Researcher: The target is a NADAR domain-containing protein, possibly just one domain of it, and the binder is a nanobody.

Target sequence: MRIIEFYLHTDPWGELSNFHPAPIHLDGQRWPTTEHYFQAAKFPGTPHAELIRLAATPDRAKQLGGDRAAPLRADWLAVRDEVMRTALRAKFTQHEQLRALLLDTADAQLVEHTVNDHYCGDGGDGSGVNRLGLLLMQVRAELS

Starting nanobody: EVQLVESGGGLVQAGGSLRLSCVASGITFSNNWRAWYRQPPGNERDWVATISRRYTYYADSVKGRFTVSRDNAKNTLYLQMNSLEPEDTATYYCWDEANEIWGQGTLVTVSS

Co-folded model of the target and the binder:
């Protein structure tokens, strides 16, 4: 089984990262990266969500999304995978060059090799370690 | 000191072309992405184009007319603007993601 590991948006296969600067259009708005959309979805309908959308970098969007003073939606843990899947679907359907890149991974196992296990493992179970990889493979199957 | 300096703006007639440059100092281009934004008079700053390691992306309003490129040896980002329209009148800024900095801007005025 072939394995593709990715983590930094500046590395080979970094286009699979949520920090890659492919803008997406969702909910009638432009989002600079899938990271912006994911983090803003924590605070739907609030001024904080707009601050995240307008953040100049995905790193800043992530920092704003981690702001514990902001009003996190009560059902976030229940919806976050579908929110991410929605963003990834937009990314890989709205950019033909990225669609082709994702499909060129064929049947390879996609693994986000993150040094930040806190994000992937925050739920206290091992299934979170490769959530982005899993969701990418699901979207790849949908687009095949 | 990390700086971005835009140049190449000026007055041009509709249908004309300009090439903007953004020279970086104190940093080097790498696999990081950089972008061009523009601020029309009296309006908010709008995204124009992005160049990443492998791909470029364009706002719908400039697709087919503008081309973003870079020369890593010269530490310079370019925006080739063709078929200019009066609506392209704006101050153009370059943006560096890694250092989170803006240039000072260069004014482009497109006359009808």
């Amino acid at each position: 089984m072939r394995i593709i590991e990715f983590y930094l948006h500046t590395d080979p296969w970094g286009e699979l990262s949520n920090f890659h600067p492919a803008p997406i259009h969702l909910d009638g708005q432009r989002w600079p990266t899938t990271e912006h959309y994911f983090q803003a979805a924590k605070f739907p309908g609030t001024p904080h969500a707009e601050l995240i959308r307008l953040a100049a970098t995905p790193d800043r969007a992530k920092q704003l999304g981690g702001d514990r003073a902001a009003p996190l939606r009560a059902d976030w843990l229940a919806v976050r995978d579908e929110v991410m899947r929605t963003a990834l679907r937009a990314k890989f359907t709205q950019h033909e060059q990225l669609r082709a890149l994702l499909l060129d991974t064929a049947d390879a196992q996609l693994v986000e090799h993150t040094v930040n296990d806190h994000y992937c493992g925050d739920g206290g179970d091992g299934s979170g370690v490769n959530r982005l990889g899993l969701l990418l493979m699901q979207v790849r199957a949908e687009l095949s | 000191e990390v700086q971005l300096v835009e140049s190449g703006g000026g007055l041009v007639q509709a249908g004309g072309s300009l090439r903007l440059s953004c020279v970086a100092s104190g940093i080097t281009f790498s696999n990081n992405w950089r972008a061009w934004y523009r601020q029309p008079p009296g309006n908010e700053r709008d995204w124009v184009a992005t160049i990443s390691r492998r791909y470029t992306y364009y706002a719908d309003s400039v697709k087919g007319r503008f081309t973003v490129s870079r020369d890593n040896a010269k530490n310079t980002l370019y925006l080739q603007m063709n078929s200019l329209e009066p609506e392209d009148t704006a101050t153009y800024y370059c943006w560096d993601e890694a250092n989170e900095i803006w240039g000072q801007g260069t004014l482009v005025t497109v006359s009808s």

Where does it sit?

Modeller: On a site built around the target's loop from His20 to Pro23, with Thr10, Glu15, Thr57 and Gln97 among the surrounding residues. Numbering is sequential along each chain, not an antibody scheme. All structures and outcomes here are computed predictions, and none is a measurement.

Researcher: With the starting design as the template, what does N32I+Y57Q do?

Modeller: It ranks far lower, with no reliable pose. In the template, Asn32 of CDR1 only grazes the target's His9 and Thr10. Tyr57 of CDR2 hydrogen-bonds to the target's His20 and lies against that residue, Pro21, Ala22, Pro23 and His95. Losing so broad a ring is the likelier cause, though the replacements come together.

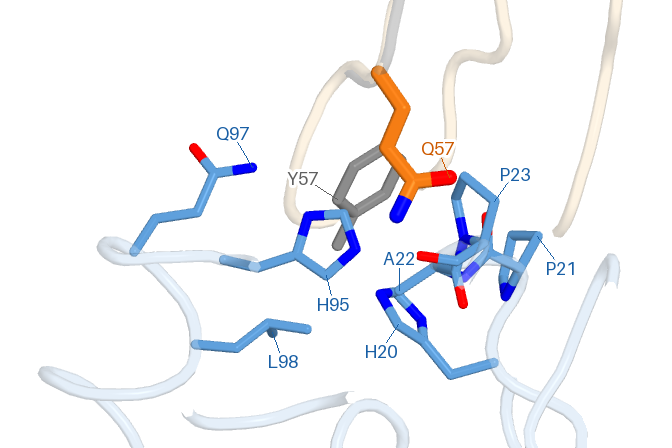
Y57Q laid onto the template's pose near His20 to Pro23 and His95, with the old side chain gray, the new one orange and target residues blue. Dashes in these pictures mark polar contacts in a single prediction; the text goes by what most predictions agree on, which may be fewer bonds.

Researcher: And R54S+Y55E, both in CDR2?

Modeller: Computed binding goes down sharply, and the model cannot place the nanobody with confidence. Arg54 forms a salt bridge with the target's Glu15, while Tyr55 rests on Glu15, Gln97 and Leu98. The pair removes a positive charge and a ring, and adds an acid that Glu15 may repel.

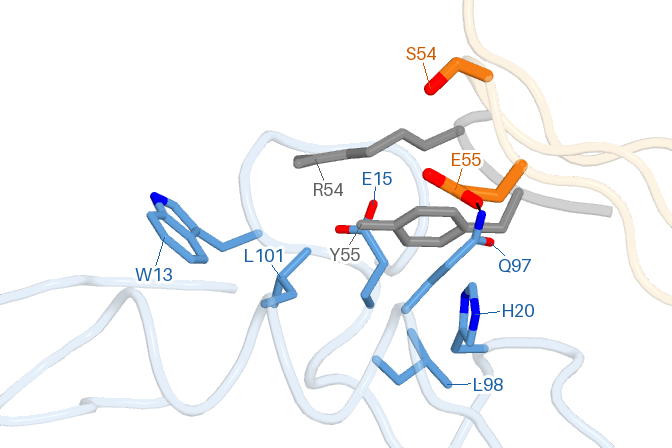
Y55E and R54S beside the target's Glu15, Gln97 and Leu98.

Researcher: What about R54S alone?

Modeller: Predicted affinity is about unchanged, so the template stays. Ser54 hydrogen-bonds to Glu15 in place of the salt bridge, and the binder's Glu97 gains packing on the target's His9. That salt bridge seems dispensable, which points to Y55E as the trouble in the previous mutant.

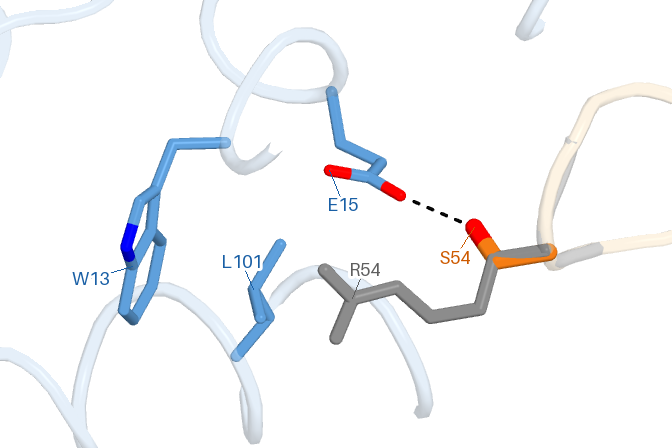
R54S with the target's Trp13, Glu15 and Leu101.

Researcher: How does N31T+T56H fare?

Modeller: This mutant ranks much lower and has no dependable pose. Asn31 in CDR1 normally touches the target's Thr10, and Thr56 in CDR2 makes a backbone hydrogen bond with the target's Gln97. A bulky histidine might disturb the loop, but neither replacement can be singled out.

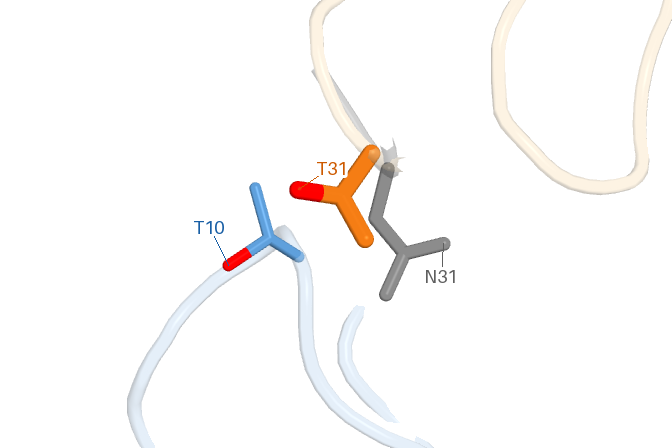
N31T laid onto the template's pose beside the target's Thr10.

Researcher: What happens with N31D+S52L?

Modeller: Computed binding goes up, and this becomes the template. Asp31 gives up the steady contact with Thr10, while Leu52 in CDR2 sits on the target's Pro21, as serine did. Elsewhere, the binder's Trp33 gains contact with Pro58, and Tyr55 adds a hydrogen bond to Glu15 and packing on His20. Leucine plausibly suits proline's nonpolar ring, but the credit belongs to the pair.

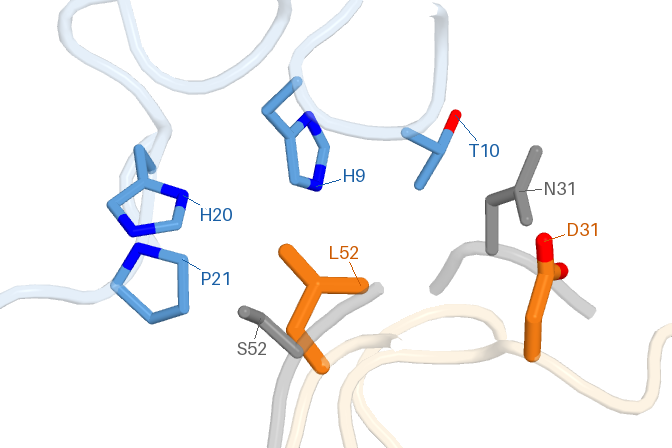
S52L and N31D near the target's His9, Thr10, His20 and Pro21.

Researcher: And R54G+T56N on that template?

Modeller: Predicted affinity decreases steeply, with no convincing pose. Glycine removes Arg54's salt bridge to Glu15, while Thr56 has no steady contact to lose in this template. Since serine was tolerated at 54, a change in CDR2's shape or flexibility seems likelier than lost charge.

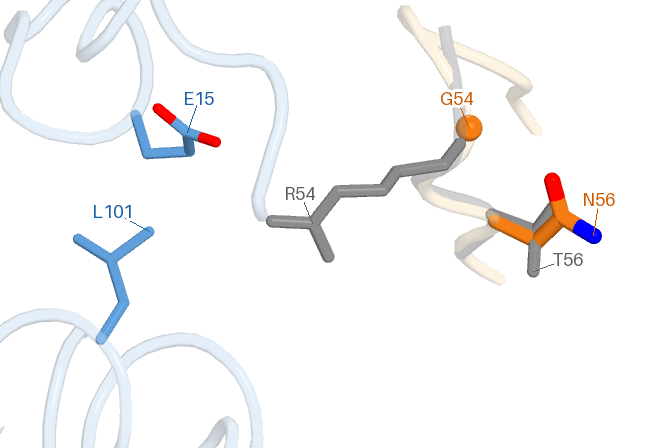
R54G and T56N laid onto the template's pose near the target's Glu15 and Leu101.

Researcher: What does E97L do in CDR3?

Modeller: It ranks far lower. The binder's Glu97 only brushes the target's His9 and Thr57 here, and leucine packs against Thr57. Those contacts don't explain the drop. Perhaps a polar group matters, as glutamate hydrogen-bonds to His9 in the starting design.

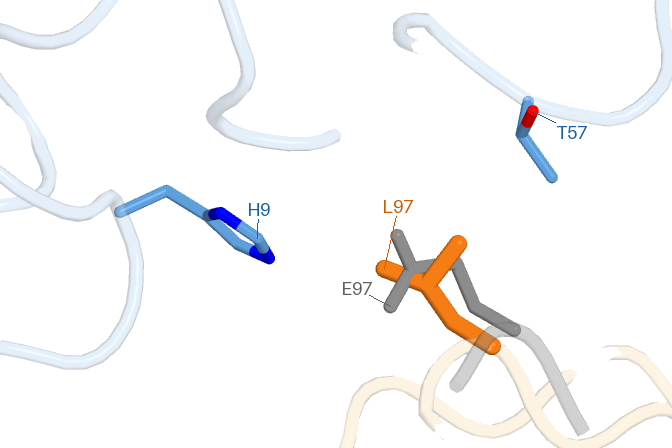
E97L with the target's His9 and Thr57.

Researcher: How about R54N+Y55S?

Modeller: Down goes computed binding, by a wide margin, and the pose becomes uncertain. Besides losing Arg54's salt bridge, the mutant loses the Tyr55 ring, which covers the target's Glu15, His20, Gln97 and Leu98 while its hydroxyl can bond to Glu15. Serine also has a hydroxyl, but presumably lacks the reach and surface.

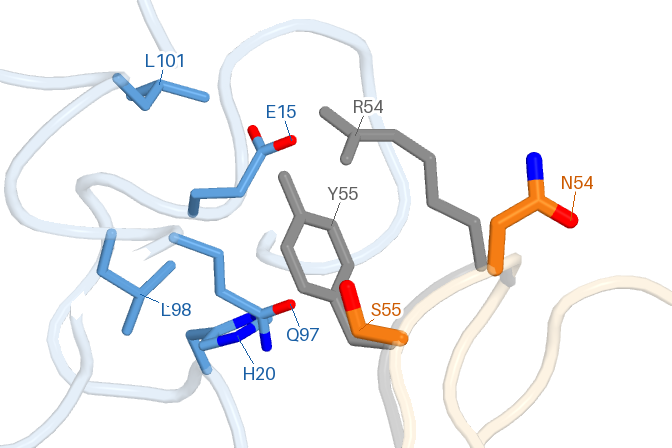
Y55S and R54N laid onto the template's pose near the target's Glu15, His20, Gln97 and Leu98.

Researcher: And Y55P by itself?

Modeller: Predicted affinity decreases greatly, and no clear pose emerges. This time a change at 55 is enough on its own. Proline cannot supply tyrosine's hydrogen bond or wide face, and may distort the loop. The missing aromatic ring is common to the glutamate, serine and proline mutants.

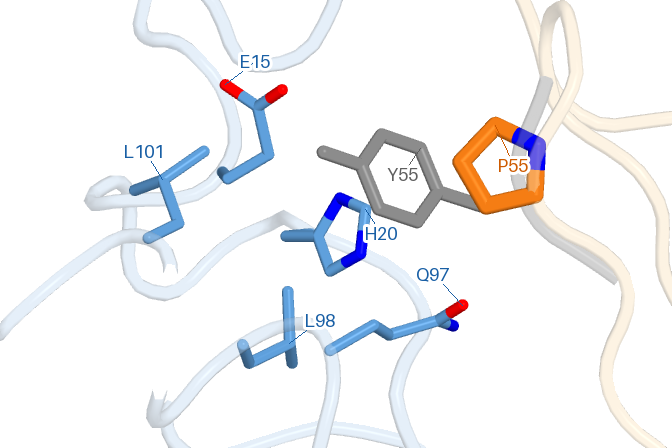
Y55P laid onto the template's pose near the target's Glu15, His20, Gln97 and Leu98.

Researcher: What comes of W33V in CDR1?

Modeller: It ranks higher and is carried forward as the template. Trp33 touches the target's His9, Pro21 and Pro58, whereas valine keeps only Pro21. The contacts alone don't account for the gain. One possibility is that tryptophan crowds this spot and a compact nonpolar side chain fits more easily.

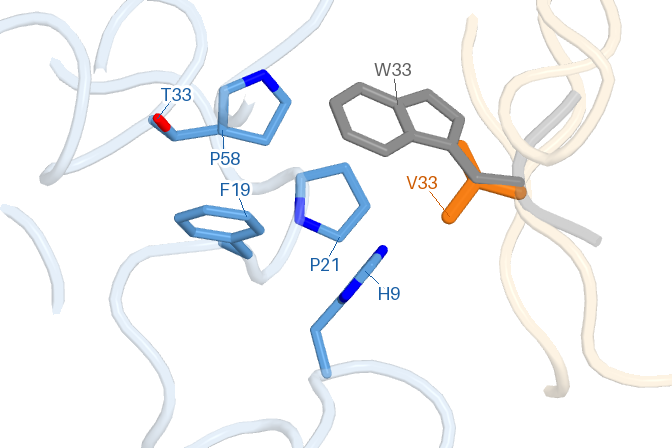
W33V with the target's His9, Pro21 and Pro58.

Researcher: And W95S in CDR3?

Modeller: Computed binding goes down a long way. The binder's Trp95 leans on the target's Ala56, but serine makes no lasting contact, and Glu100 loses its hold on Thr57. In exchange, the binder's Arg53 packs on Thr10 and its Asn99 hydrogen-bonds to the Ala56 backbone, apparently too little to compensate. The large ring may support CDR3 as well as touching the target.

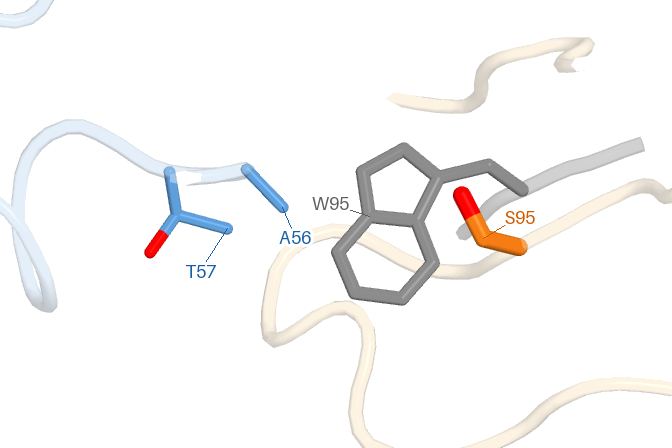
W95S with the target's Ala56 and Thr57.

Researcher: What about L52M?

Modeller: That mutant ranks lower. Leucine contacts Pro21, while the longer methionine also reaches the target's His9 and Thr10. The binder's Arg53 gains a salt bridge with Glu15, but Tyr57 stops packing on His20. The extra reach may shift CDR2 at the expense of a more valuable contact.

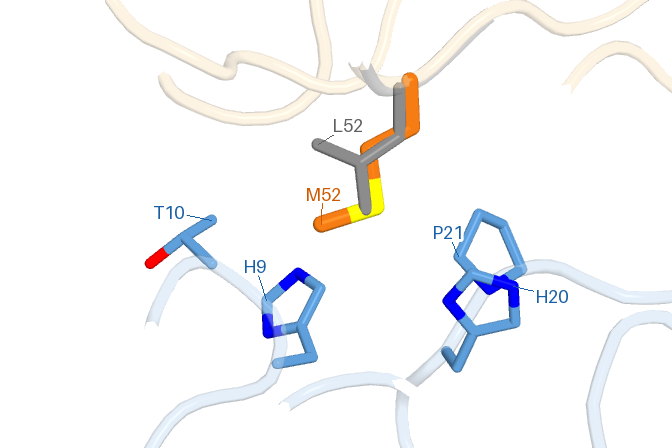
L52M with the target's His9, Thr10, His20 and Pro21.

Researcher: How does F29I+R54S compare?

Modeller: Predicted affinity decreases markedly, without a trustworthy pose. Phe29 in CDR1 has no steady target contact, and Arg54 now merely skims the target's Glu15, Gln97 and Leu101. R54S was neutral earlier, so suspicion falls on F29I, since phenylalanine there often anchors CDR1 in the nanobody's core. The template has changed since then, however, so this remains an inference.

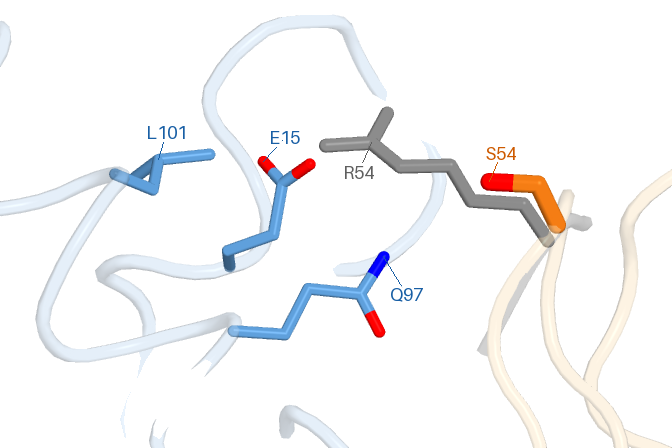
R54S laid onto the template's pose near the target's Glu15, Gln97 and Leu101.

Researcher: And Y57N?

Modeller: It ranks much lower, and the placement is again unresolved. Asparagine can form hydrogen bonds, but is probably too small to replace tyrosine's bond to His20 and its cover of His20 through Pro23 and His95. Together with the glutamine mutant, this suggests that polarity is no substitute for the ring.

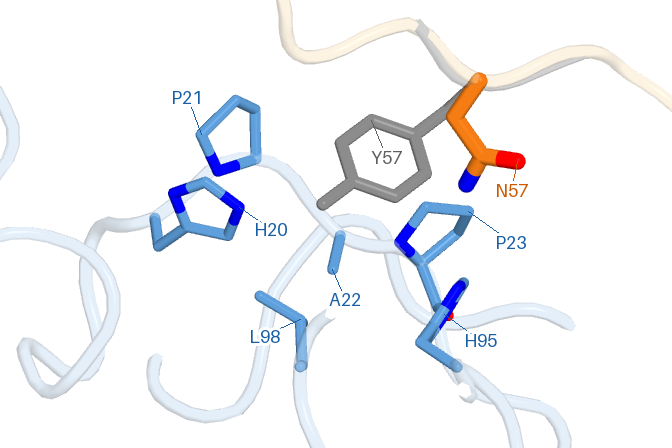
Y57N laid onto the template's pose near the target's His20 to Pro23 and His95.

Researcher: What does L52V+E100M give?

Modeller: Computed binding goes down heavily. Valine still meets Pro21, as leucine does. In CDR3, methionine loses Glu100's contact with the target's Thr57, and Trp95 comes away from Ala56. The visible losses are in CDR3, though the shorter valine could contribute.

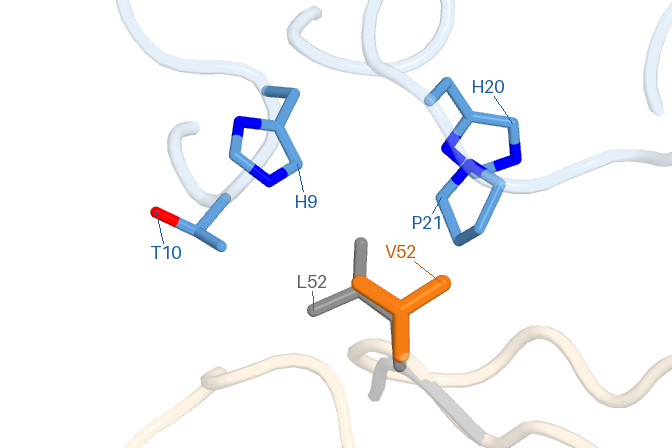
L52V with the target's His9, Thr10, His20 and Pro21.

Researcher: And T50Y+R53L, both in CDR2?

Modeller: The mutant ranks far lower, with no settled pose. Thr50 fits against the target's Pro21, where tyrosine may be too large. Arg53 hydrogen-bonds to the backbone of the target's Thr10, which leucine's side chain cannot do. Either could be responsible.

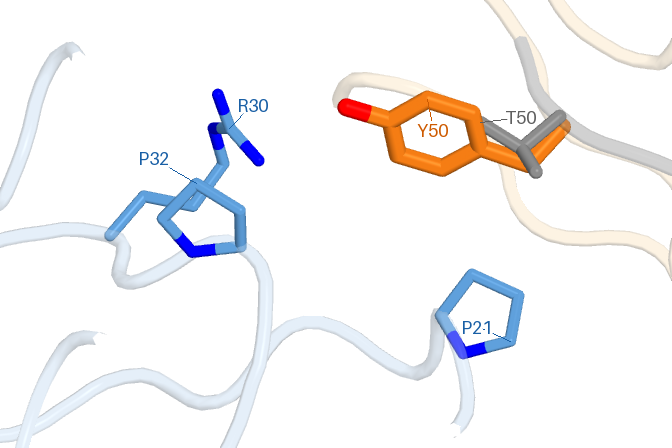
T50Y laid onto the template's pose near the target's Pro21, Arg30 and Pro32.

Researcher: Which design comes out best overall?

Modeller: The one carrying N31D+W33V+S52L. It ranks far higher than the start, and its predicted interface is confident.

Final sequence: EVQLVESGGGLVQAGGSLRLSCVASGITFSDNVRAWYRQPPGNERDWVATILRRYTYYADSVKGRFTVSRDNAKNTLYLQMNSLEPEDTATYYCWDEANEIWGQGTLVTVSS

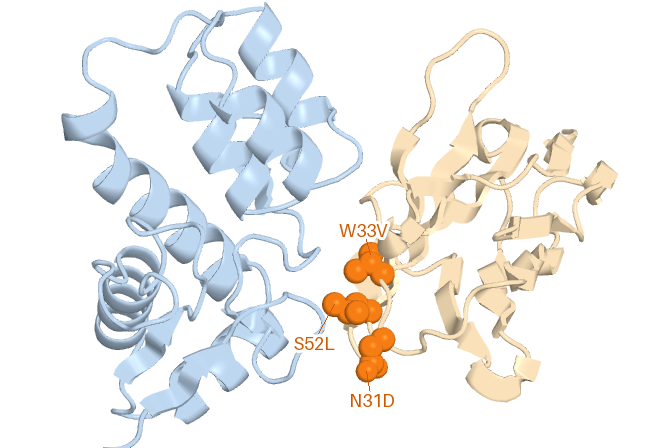
The whole final complex, with the target pale blue, the binder pale orange and side chains that differ from the start as orange spheres.

Researcher: So what does this target want from a binder?

Modeller: The predictions favor tyrosines in CDR2: Tyr55 against the target's Glu15, His20, Gln97 and Leu98, and Tyr57 along His20 to Pro23 and His95, each offering a ring and a hydrogen bond. Around the target's Pro21 they favor modest, largely nonpolar side chains: Val33, Thr50 and Leu52. In CDR3 they favor keeping Trp95 on Ala56, Glu97 hydrogen-bonded to His9 and, less certainly, Glu100 on Thr57.

The binder's Arg53 bonds to the Thr10 backbone, and its framework Trp47 lies on Pro23 and Arg30, but neither is tested alone. Position 54 accepts serine, at least in the starting design.

The predictions argue against giving up the rings at 55, 57 or 95, and against tryptophan at 33, methionine at 52 or leucine at 97. Changes at 29 and 56 call for caution, though they appear only in pairs. On this site, extra contacts do not by themselves raise predicted affinity.